Q: A phenylalanine stands out on a loop near the N-terminus of the target, an HFX-2341-like N-terminal domain-containing protein from Methanosarcinales. How does a 93-residue minibinder meet it and the surrounding site?

The target, possibly one domain of the full protein: MVDLTLEEFGIQVEIHKVNPLDFRECLLTILKIIQNEQEADKAVNLTGGTKTLSLAALSAAWLSGCRAFIIQEKGSWDIKVELPITESGYLNNINKQMKRILSYLLSQESKLEKPVEEYDDEYLRPFITKNIANGLGVKPQSIIPNLKMMKGDGLIRSRRGSINRGEPFKGKTGVKIWWLTDEGKIYATLFDR

The starting binder: HKLTEKELRRRVKKAAKKVEKAEGPNADSQVLIGAADDSDLVALYVIEENNLSDDDSLVVVIRLKHKGRKGTVIAVASAREARRNRGRILRRA

A: The structures and binding changes described here are all predictions, not measurements. That phenylalanine, target F9, lies against V12 and K13 of the binder's first helix. The binder's first strand pairs with the target backbone from Q12 to V18, and its second strand with the stretch from D41 to N45. Each design is compared with the template, meaning the best binder so far.

Q: What does A16V do in the binder's first helix?

A: It performs about the same in silico, so the template stays. A16 has no steady contact with the target, whereas valine reaches target F9. Elsewhere, binder D37 gains a hydrogen bond to target N45 and binder R92 loses its salt bridge to target D78, so gains and losses may cancel.

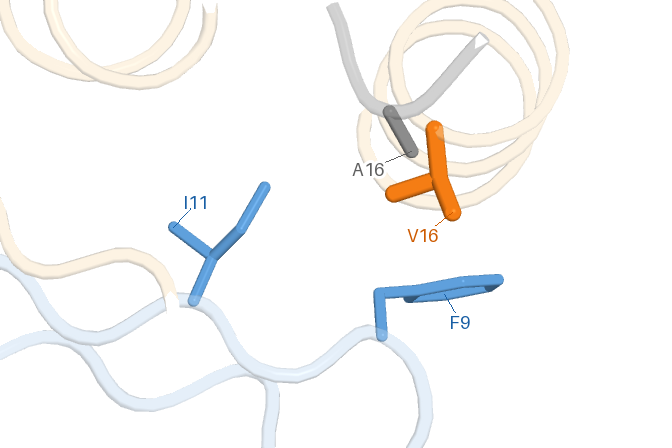
Binder swap A16V beside target F9 and I11, with the old side chain gray, the new one orange and target residues blue. Each close-up shows one of several predicted models, with close polar atoms joined by dashes; the text counts only contacts that most of the models share.

Q: And I74Q, on the binder's second strand?

A: This design is far less likely to bind, by the model, and is dropped. I74 rests against I33 and I34 of a target helix while its backbone pairs with target A43 and N45. With glutamine, the binder cannot be placed reliably, so there are no new contacts to read. A polar amide is probably costly to bury against those isoleucines.

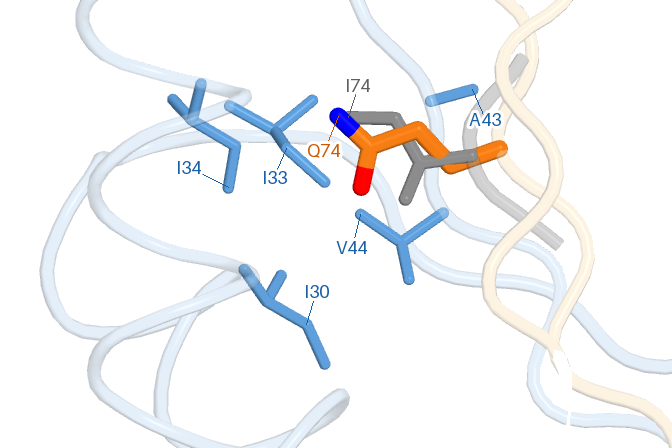
Binder swap I74Q with target I30, I33, I34, A43 and V44.

Q: What about I74M at the same position?

A: Predicted binding is about level, and the template keeps isoleucine. Methionine preserves the backbone pairing and the contact with target I33 and I34, and also touches target K42. A flexible nonpolar chain apparently stands in for isoleucine where a polar one of similar size cannot.

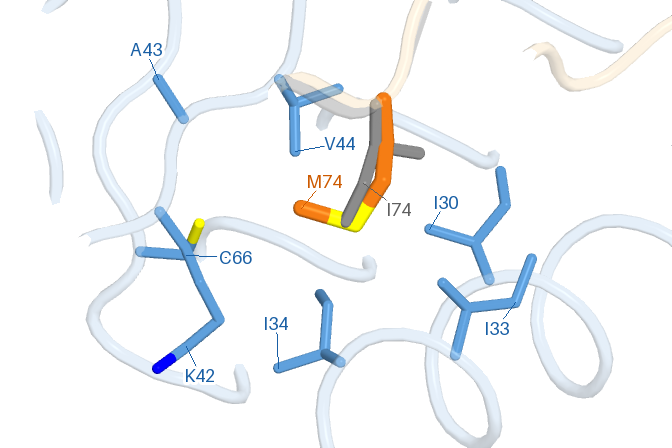
Binder swap I74M among target residues including I30, I33, I34 and K42.

Q: How does V73L fare, one position earlier in the binder?

A: It is expected to bind about as well as the template and is not kept. Valine only grazes target A43, N45 and F69, while the longer leucine settles against A43 and F69. That gain may be offset as binder A75 leaves target N45 and binder R92 loses its salt bridge to target D78.

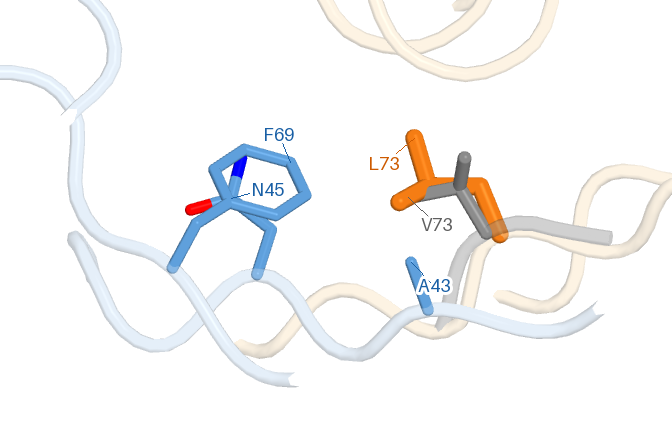
Binder swap V73L with target A43, N45 and F69.

Q: What happens with S29D, in the binder's second helix?

A: It outperforms the template in silico and replaces it. Serine makes only glancing contact with target D41 and R67, but aspartate forms a salt bridge with R67. Binder D40 also gains a hydrogen bond to target N45, while binder E81 comes off target G48. The likely benefit is a negative charge within reach of the positive arginine.

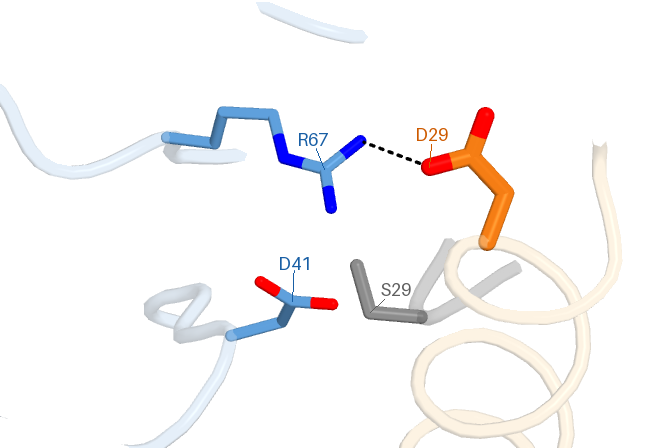
Binder swap S29D with target D41 and R67.

Q: With D29 in place, what does I74V do on the second strand?

A: The result is expected to be a weaker binder, so isoleucine stays. Valine keeps the backbone bonds to target A43 and N45 but, being a carbon shorter, no longer reaches target I33 and I34. Farther along, binder V76 and S78 lose backbone bonds to target G49 and G48. Taken with glutamine and methionine, this suggests the position needs both nonpolar character and reach.

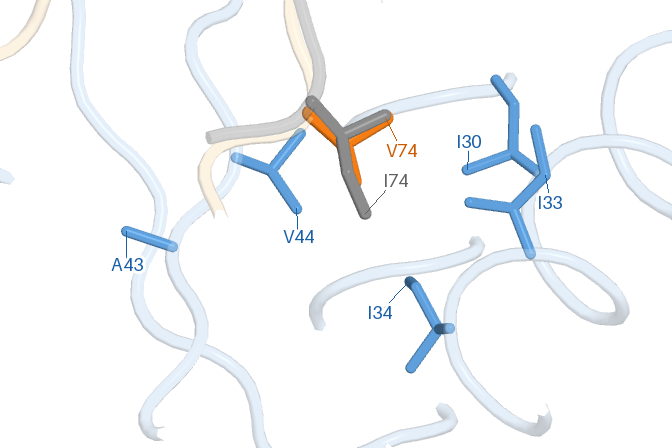
Binder swap I74V with target I30, I33, I34, A43 and V44.

Q: And V60S, on the binder's first strand?

A: It underperforms by a wide margin in silico and is discarded. Valine lies against target I15, whereas serine hardly meets E14 or I15. The binder shifts, gaining contact between its I62 and target V13, but its second helix loses contacts with target F69 and N45. A small polar residue, less inclined to form a strand, may be unable to hold this segment in position.

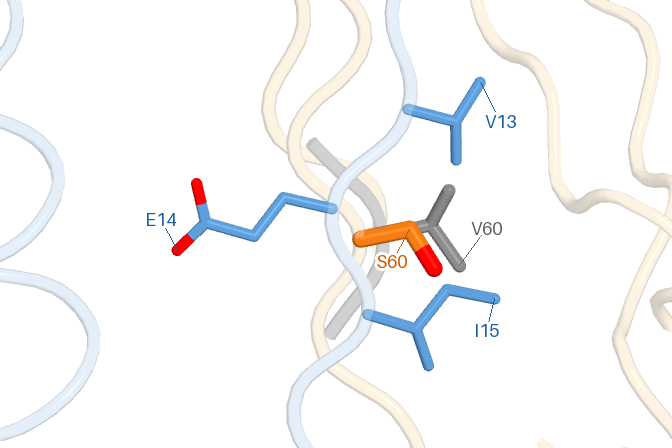
Binder swap V60S with target V13, E14 and I15.

Q: What comes of G71Y, on the binder's second strand?

A: By the model, this design is more likely to bind, and it becomes the template, retaining D29. Glycine just brushes target A40 and D41, while tyrosine lies against D41. Salt bridges appear between binder D28 and target R67 and between binder D29 and target K80, although binder S39 and D40 lose hydrogen bonds to target N45. Tyrosine may help by covering more surface and by steadying a strand that glycine leaves flexible.

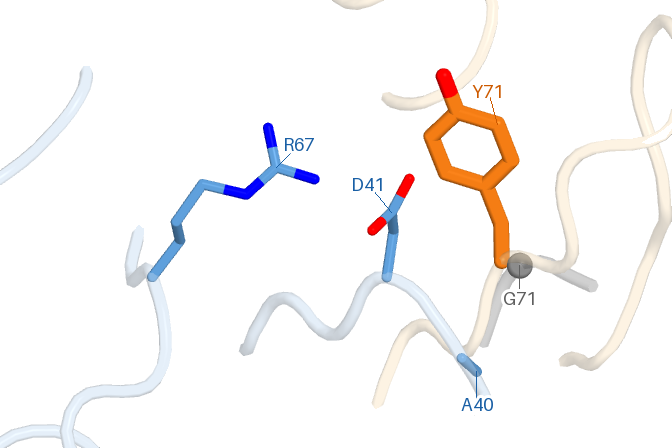
Binder swap G71Y with target A40, D41 and R67.

Q: Back in the first helix, how does A16M compare?

A: Expected binding is essentially unchanged, and alanine stays. Alanine scarcely touches target F9 in this template, while methionine reaches target I11, as does binder D38. As with valine here, extra nonpolar contact with this target loop seems to add little.

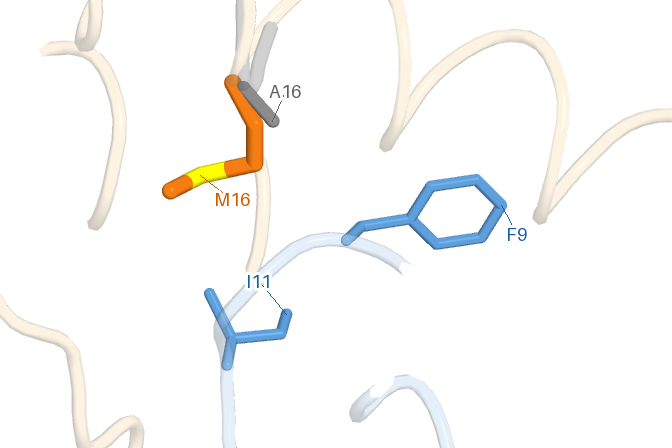
Binder swap A16M with target F9 and I11.

Q: What about L8V in the same helix?

A: It underperforms in silico and is set aside. Leucine sits against target L4, which the shorter valine hardly reaches. Binder R9 loses its salt bridge to target E8, and both R9 and V12 come away from target F9. Despite gains along the first strand, leucine's length appears to matter for holding the target's N-terminal loop against this helix.

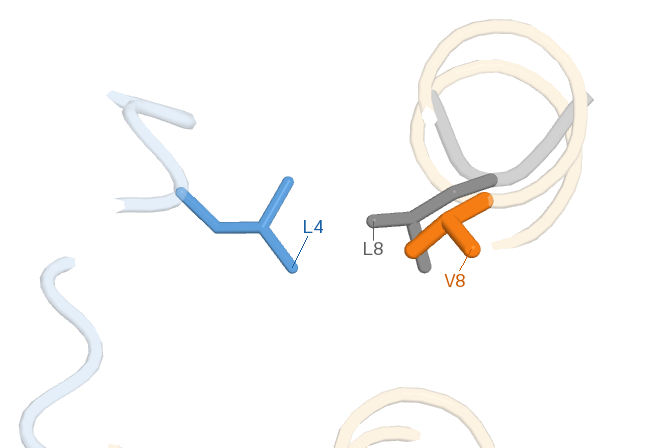
Binder swap L8V with target L4.

Q: How does E49L do, in the binder's second helix?

A: A much weaker binder is expected, so glutamate remains. E49 lies against target V2, whereas leucine finds no lasting contact. Binder L8 and R9 also lose contacts with target L4 and T5, and binder D28 its salt bridge to target R67, though binder R88 gains one to target D78. Glutamate may help seat the target's N-terminus, and a nonpolar neighbor does not guarantee that a nonpolar replacement fits.

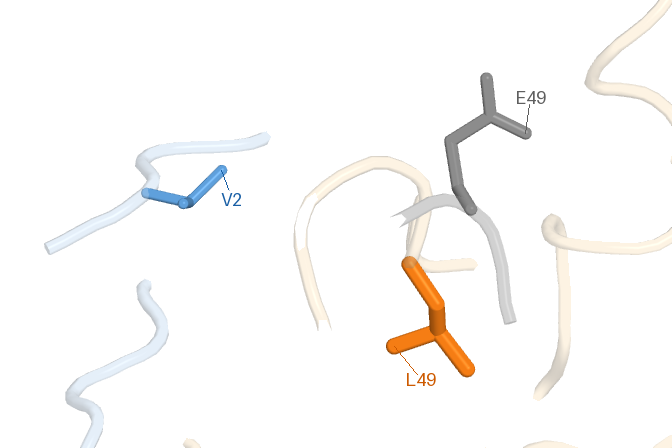
Binder swap E49L with target V2.

Q: And A77K, on the binder's second strand?

A: The model finds it about as likely to bind, and the template is unchanged. Alanine skims target G48, G49 and L53, while lysine donates a hydrogen bond to the backbone of target T47. Binder V76 gains a backbone bond to target G49, and binder R88 a salt bridge to target D78. The contacts do not explain why these additions bring no benefit.

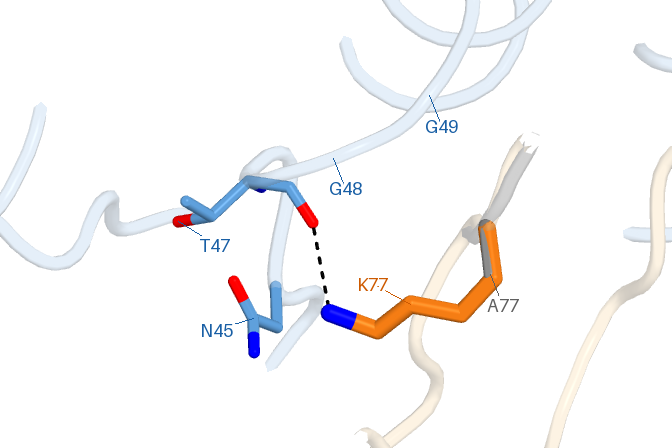
Binder swap A77K with target N45, T47, G48 and G49.

Q: What does L58Y do on the binder's first strand?

A: Binding becomes far less likely, by the model, and leucine is retained. Leucine contacts target I15 and K17, and tyrosine keeps these while adding H16. Elsewhere, however, binder L8, D28 and A36 lose their respective contacts with target L4, R67 and I71. The bulkier ring may disturb how the binder's helices sit, although its own contacts do not account for so large a drop.

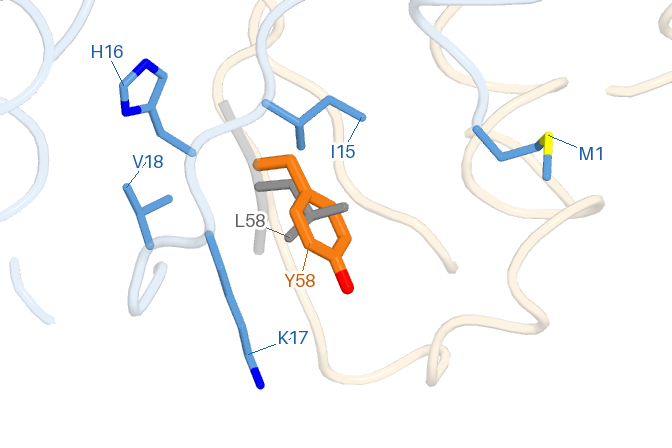
Binder swap L58Y with target M1, I15, H16, K17 and V18.

Q: How about R91Q, in the binder's third helix?

A: It roughly matches the template in silico and is not adopted. Arginine only brushes target E73, glutamine has no steady partner, and the other contacts hold. This charge seems to contribute little to the interface.

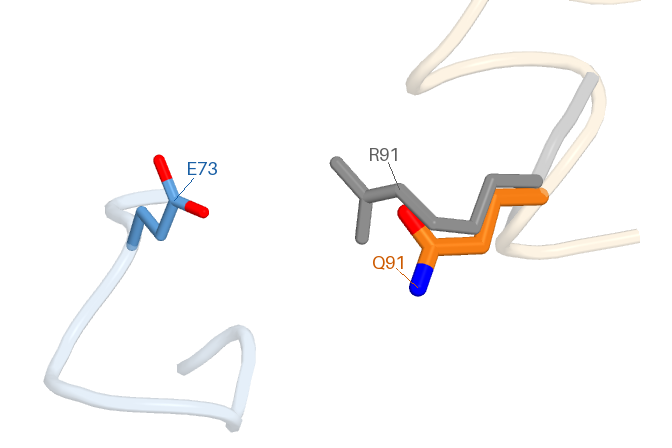
Binder swap R91Q with target E73.

Q: And R88P in that helix?

A: This design is expected to be a weaker binder and is not carried forward. Arginine lightly touches target E73, while proline makes similarly faint contact with target T47 and G48. Binder L8, D28 and E49 lose contacts with target L4, R67 and V2. Proline lacks the backbone NH that a helix uses for hydrogen bonding, so a distortion may spread through the binder.

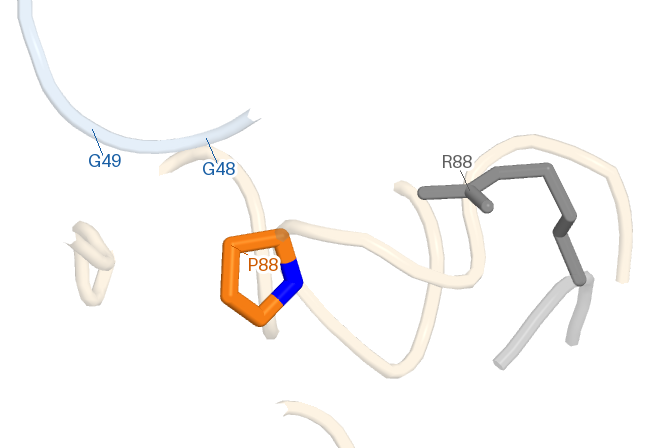
Binder swap R88P with target G48 and G49, the old binder laid onto the new pose.

Q: Which design is best overall?

A: The one carrying S29D and G71Y, which far outperforms the starting binder in silico and has a confidently predicted interface.

Its sequence is: HKLTEKELRRRVKKAAKKVEKAEGPNADDQVLIGAADDSDLVALYVIEENNLSDDDSLVVVIRLKHKGRKYTVIAVASAREARRNRGRILRRA

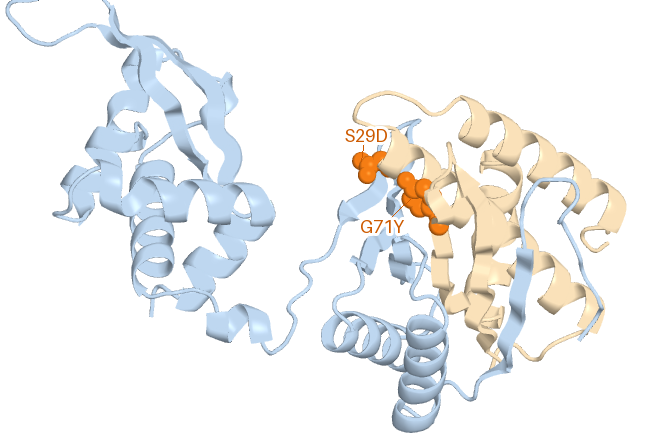
The whole final complex, with the target pale blue, the binder pale orange and the side chains changed by S29D and G71Y as orange spheres.

Q: What does this target want from a binder?

A: The predictions favor binder strands that pair with the target backbone along Q12 to V18 and D41 to N45, supported by well-sized nonpolar side chains. That means isoleucine or methionine at binder position 74 against target I33 and I34, and binder L58 and V60 against target I15. They also favor aspartate at binder position 29, near target R67 and K80, and tyrosine at 71, against target D41. Binder L8 and E49 are worth keeping for target L4 and V2, while the swaps at binder positions 16, 73, 77 and 91 make little predicted difference.

In the binder, the predictions argue against polar replacements at 60 and 74, shorter side chains at 8 and 74, tyrosine at 58, leucine at 49 and proline within the helix at 88.